Client: The target is large ribosomal subunit protein bL28 from Myxococcia, with this sequence: MSRRCDLIGTKPQFGHNVSHSKRRTNRRFDPNLQKATFYSDVLRRRVALRVSTRALRTVQKYGGLDPFLTRTDEAKLAPEGQRLKRQIHRALSGR

The starting minibinder is: GPSEEELEDFNFVQRFRMRQIEAAIRHNGRGLSRRERRRLLRRFLREDFGDLMSERVLARIARSFLRAIREGRAEEFIRRLFQ

Consultant: The effects I describe come from predicted structures, and real binding may differ.

Client: I'm curious whether the first candidate, F16W+R17K, holds the target more firmly than the starting design.

Consultant: No, far less firmly, by prediction. Both edits lie in the binder's first helix. F16 rests against target F38, L56, V59 and Q60, as does the larger tryptophan. R17 hydrogen-bonds to the backbone of target K35, which lysine only grazes. Crowding or the lost bond could be responsible, but this candidate cannot separate them. Neither edit is kept.

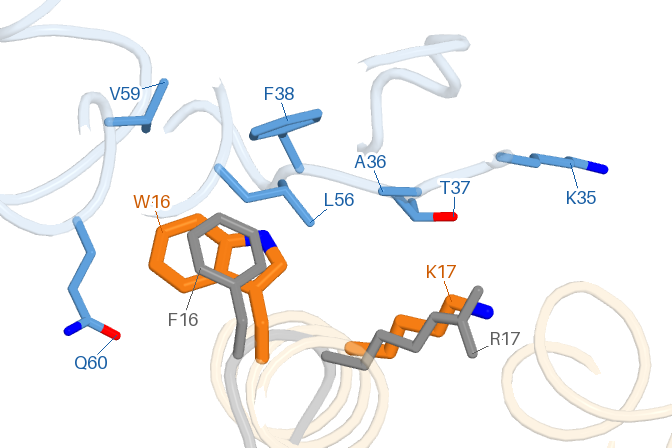
F16W+R17K near target K35, F38, L56, V59 and Q60, with old side chains gray, new ones orange and target residues blue. Throughout, dashed lines are the polar contacts of just the one model drawn; only those that persist from model to model count as bonds in the text.

Client: True or false: relative to the starting design, L52V would favor binding.

Consultant: False; it is predicted to disfavor binding and is dropped. Position 52 sits in a binder loop, where neither leucine nor valine touches the target consistently, so the contacts leave this unexplained.

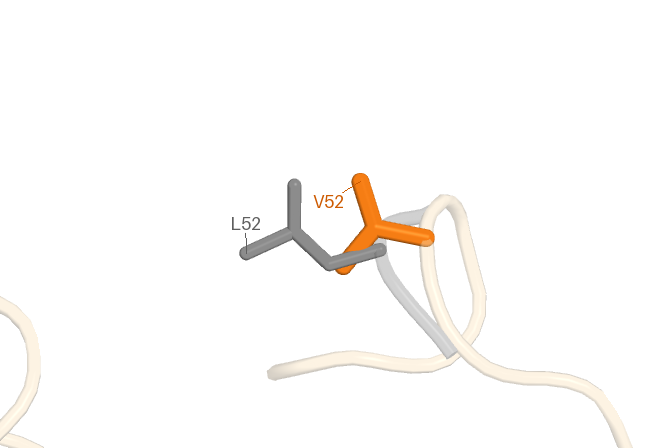
L52V, with the old binder laid onto the new pose and no target residue close enough to draw.

Client: What is the expected binding outcome of F12W?

Consultant: Likely much impaired, so the starting design stays. Tryptophan meets the same residues on the target's helix as F12 does, L56, R57 and Q60, but binder F16 loses touch with target V59. I infer that the bigger ring disturbs how its neighbor sits.

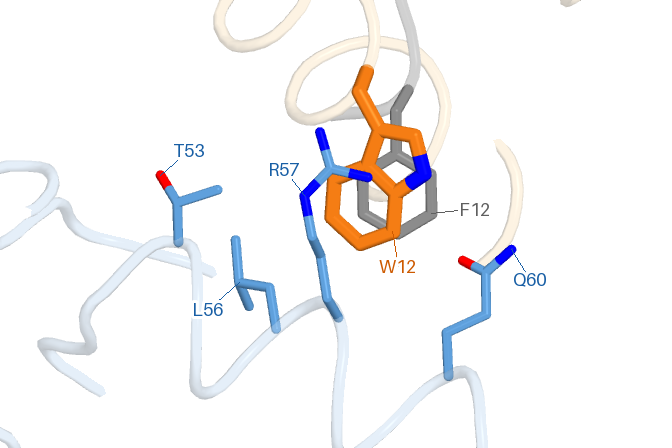
F12W beside target T53, L56, R57 and Q60.

Client: Does D9L+V13L disrupt the binder's association with the target?

Consultant: Yes, severely, in the prediction, and both edits are discarded. In the first helix, D9 forms a salt bridge with target R57, and V13 nestles against target Q34 and L56. The candidate has no reliable placement, so its contacts are unknown. Leucine cannot pair with a charge at 9 and may be too bulky at 13; either could matter.

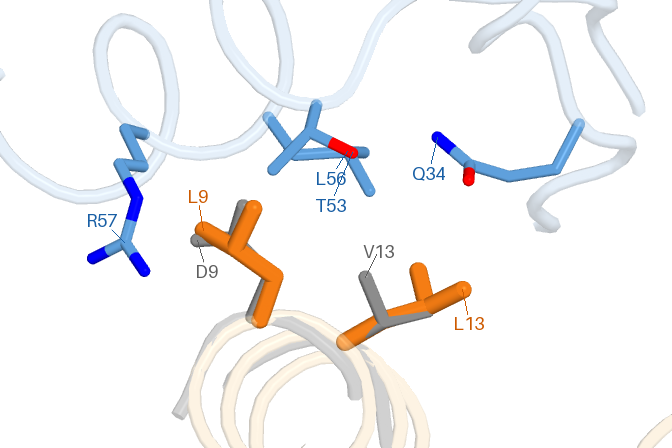
D9L+V13L laid onto the earlier design's pose, near target Q34, T53, L56 and R57.

Client: Does H27A leave the target bound more firmly?

Consultant: No, it is predicted to bind about as firmly, and is not adopted. H27, late in the first helix, touches target Y39 and hydrogen-bonds to target D41. Alanine retains only the Y39 contact, which suggests the bond adds little.

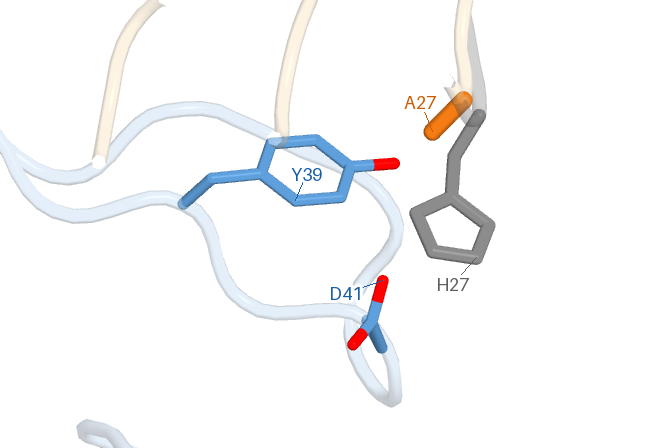
H27A beside target Y39 and D41.

Client: True or false: A23R would favor binding.

Consultant: True, as predicted, and this becomes the best design so far. A23, in the first helix, touches target Y39. Arginine keeps that contact and reaches a target loop, hydrogen-bonding to the backbone of G63, although binder R17 loses its bond to target K35. The longer side chain may use space that alanine leaves empty.

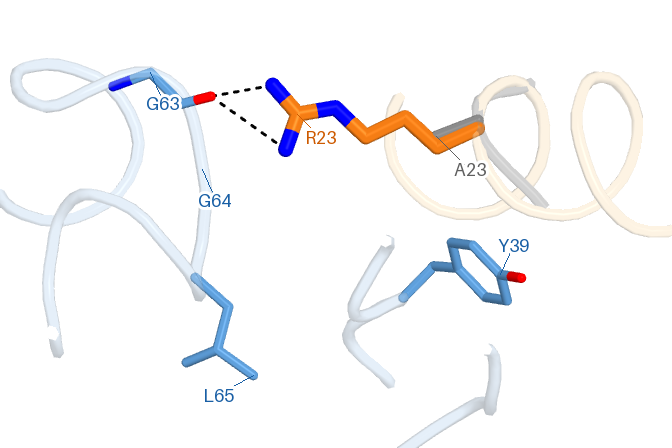
A23R with target Y39, G63, G64 and L65.

Client: Give me the expected outcome of H27A+L52V on top of that.

Consultant: Binding is likely improved, and both edits join A23R in the best design so far. Alanine touches target Y39 as histidine does, and position 52 stays off the interface. Singly, in the starting design, these edits are neutral and harmful respectively, and their own contacts do not explain the gain. Binder R23 now forms a salt bridge with target D41, so context may matter, but I cannot credit either edit alone.

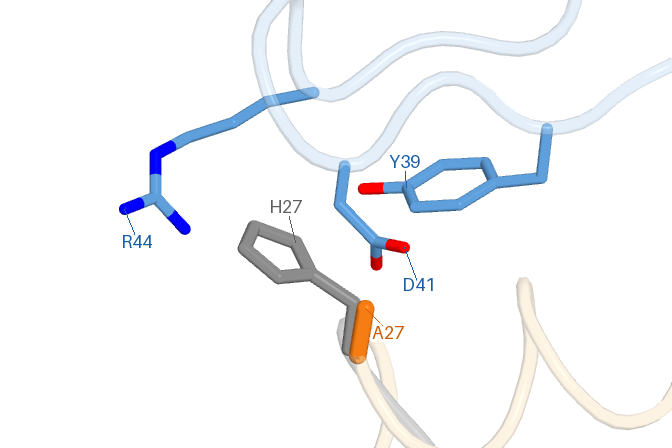
H27A beside target Y39, D41 and R44.

Client: Does E8K+F44Y disrupt association?

Consultant: No, predicted association is about the same, and the edits are not kept. Position 8, in the first helix, only brushes target R57 with either charge. In the second helix, tyrosine lies against target R46 just as F44 does. Both have a flat ring suited to arginine, and the added hydroxyl brings no evident benefit.

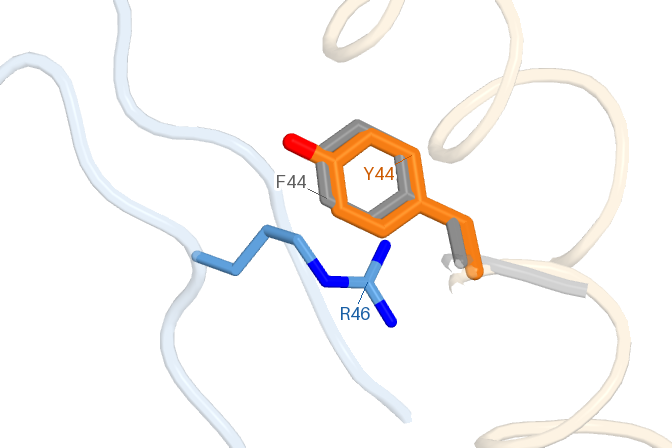
F44Y beside target R46.

Client: I wonder whether R19V gives a firmer hold than the best design so far.

Consultant: No, the computed hold is weaker, so R19 stays. This first-helix arginine only skims target Q60, and valine makes no lasting contact. Binder R23 also loses its packing and salt bridge with target D41. Valine is a poor helix former, so an indirect effect is plausible, though the cause is uncertain.

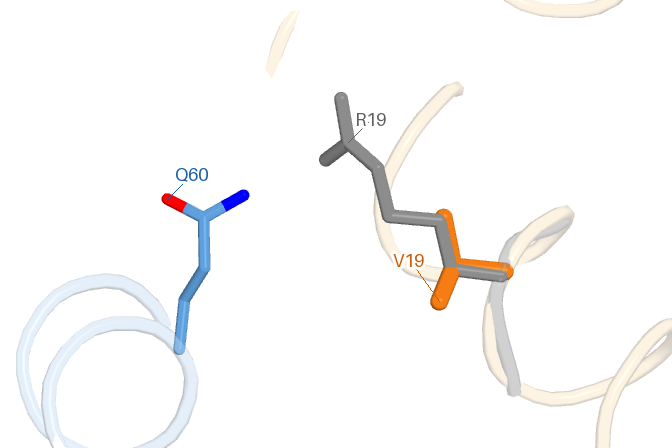
R19V near target Q60.

Client: True or false: F12L+F44I would favor binding.

Consultant: False; it is predicted to disfavor binding strongly and is set aside. Binder F12 now spans target T53, L56, R57 and Q60, while binder F44 covers target R46. With both rings replaced, no dependable pose emerges. Smaller, branched side chains may cover these surfaces poorly, but I cannot divide the blame.

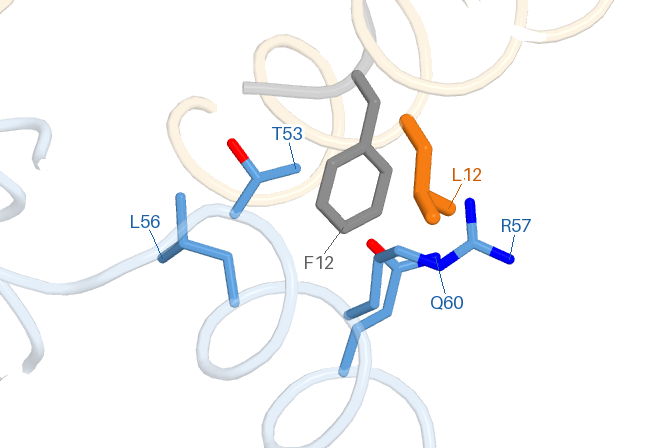
F12L near target T53, L56, R57 and Q60.

Client: What outcome is expected for F12Q+I21Q?

Consultant: Binding is likely much impaired, and neither edit stays. Glutamine at 12 gives up the ring's broad contact and merely grazes target Q60. At 21, also in the first helix, it turns a glancing contact with target R46 into a hydrogen bond. Meanwhile, binder D48 loses its salt bridge to R46, binder R43 nears that like charge, and binder V13 leaves target Q34. The new bond apparently cannot offset the losses, though neither edit is isolated.

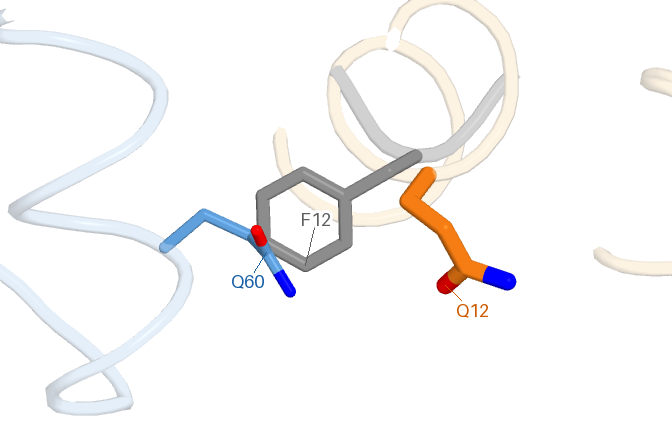
F12Q near target Q60, with the old binder laid onto the new pose.

Client: Does E8D disrupt association?

Consultant: No, modelled association is essentially unaffected, and E8 stays. Aspartate forms a salt bridge with target R57, which glutamate hardly reaches. Binder D9 already pairs with that arginine, so a second acid may have little to add.

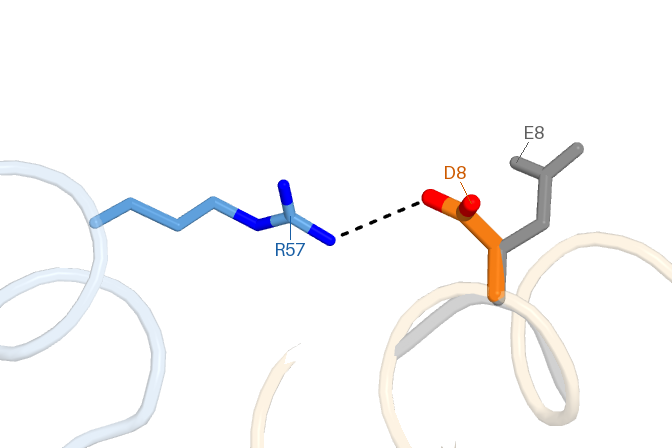
E8D beside target R57.

Client: Would D48N leave the target bound more firmly?

Consultant: No, far less firmly in the prediction, so it is dropped. D48, in the second helix, hydrogen-bonds to target T37 and forms a salt bridge with target R46. Asparagine, similar in size but neutral, sustains neither. Binder R43 also ends up near the positive R46, and binder R23 packs less against target D41. I infer that the negative charge anchors this helix to the target's strands.

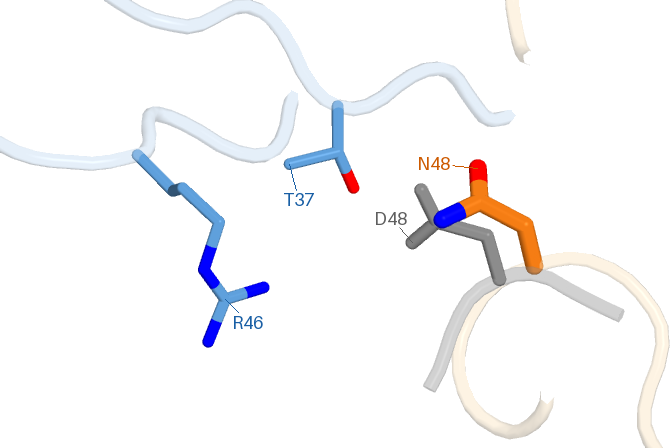
D48N near target T37 and R46.

Client: True or false: N28R+F44N would favor binding.

Consultant: False; predicted binding is weaker, and neither edit is retained. N28, in the first helix, scarcely meets target Y39. Arginine lies against it and hydrogen-bonds to the backbone of target R44, but also approaches that residue's positive charge. Asparagine at binder position 44 still touches target R46, while binder A24 no longer does. Repulsion or the missing ring could outweigh the new contacts.

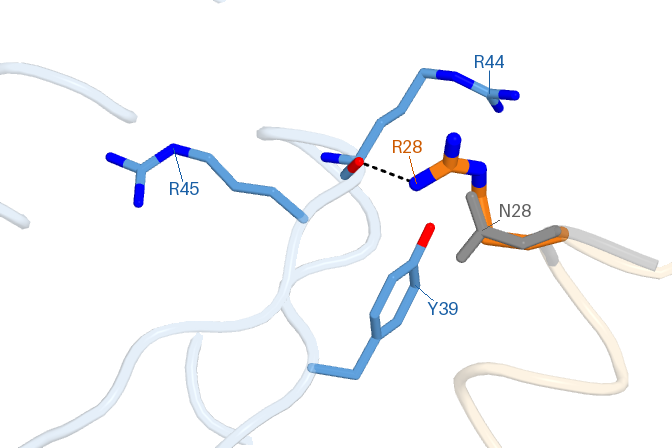
N28R with target Y39, R44 and R45.

Client: And the expected outcome of F16W alone?

Consultant: Likely much impaired, so F16 stays. Phenylalanine fits among target F38, L56, V59 and Q60, whereas tryptophan yields no trustworthy pose. This largely hydrophobic site seems too tight for the larger ring, which could also account for the F16W+R17K result.

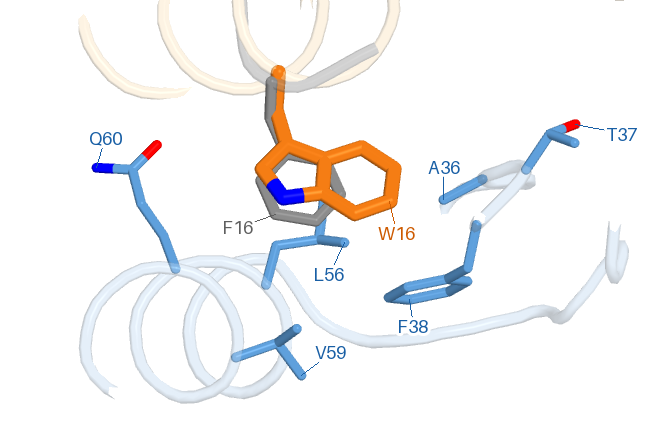
F16W near target A36, T37, F38, L56, V59 and Q60.

Client: Does A24E+D48Q disrupt association?

Consultant: Yes, it is predicted to disrupt it greatly, and both edits are dropped. Glutamate keeps the first-helix contacts of A24 with target Y39 and R46, adding a salt bridge to R46. Glutamine at 48 loses the original bridge and only brushes target T37. Together with D48N, this suggests that an acid at 24 cannot substitute for the one at 48, though A24E alone is untested.

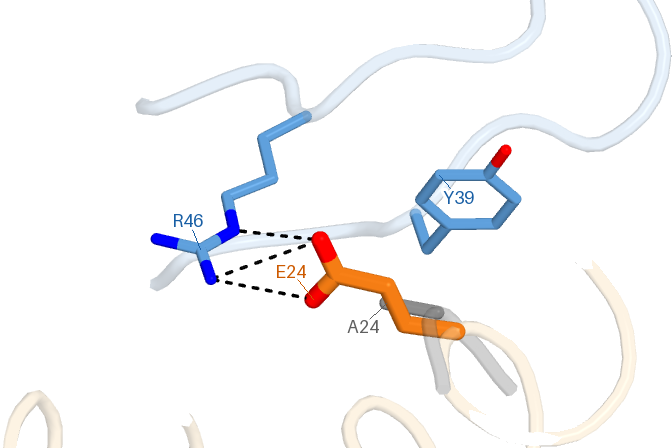
A24E beside target Y39 and R46.

Client: I'm curious whether R19S+R23L binds more firmly than the best design so far.

Consultant: No, about as firmly, by prediction, so nothing changes. Serine gives up the faint contact of R19 with target Q60. Leucine stays against target Y39 but loses the salt bridge to target D41 and the bond to target G63. Those polar links therefore look dispensable, at least in this pairing. Covering Y39 with something larger than alanine may be what counts, and the lost bridge alone is unlikely to explain R19V.

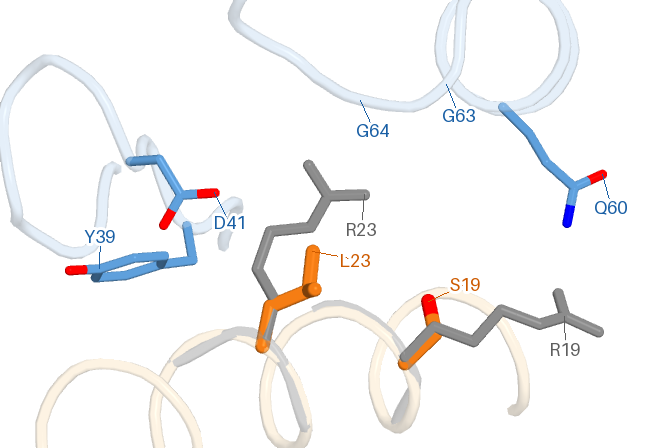
R19S+R23L near target Y39, D41, Q60, G63 and G64.

Client: Which design is best overall?

Consultant: The one carrying A23R+H27A+L52V, predicted to bind far better than the starting design, with a confidently modelled interface: GPSEEELEDFNFVQRFRMRQIERAIRANGRGLSRRERRRLLRRFLREDFGDVMSERVLARIARSFLRAIREGRAEEFIRRLFQ

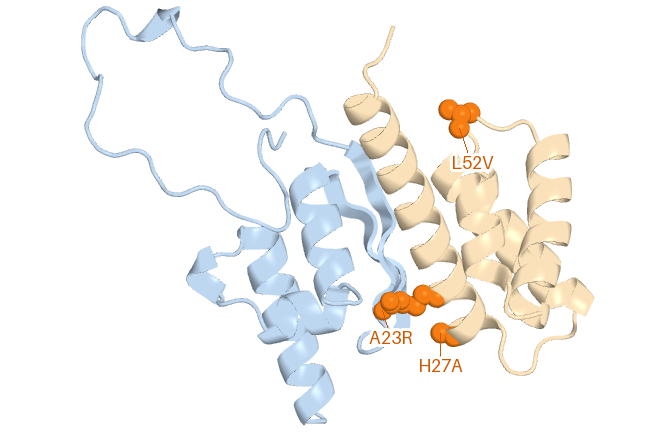
The final complex, with the target pale blue, the binder pale orange and side chains that differ from the start as orange spheres.

Client: What does this target want from a binder?

Consultant: The predictions favor phenylalanine at binder positions 12 and 16, covering the target's helix from T53 to Q60 and its strand residue F38. Beside them, V13 meets target Q34 and L56, and D9 pairs with target R57.

They also favor aspartate at binder position 48, engaging target T37 and R46. Binder E47 and a ring at 44, phenylalanine or tyrosine, attend the same arginine. Binder Q20 bonds to the backbone of target Y39, although neither Q20 nor E47 is varied here. Around Y39, the predictions favor a larger side chain at binder position 23, arginine or perhaps leucine, with alanine sufficient at 24 and 27. Valine at 52 is favored only alongside A23R and H27A.

Avoid tryptophan at 12 or 16, a neutral amide at 48 and valine at 19. Be wary of losing the ring at 12, of leucines at 9 and 13 together, and of positive charge near the target's arginines. An extra salt bridge or hydrogen bond does not by itself ensure better predicted binding.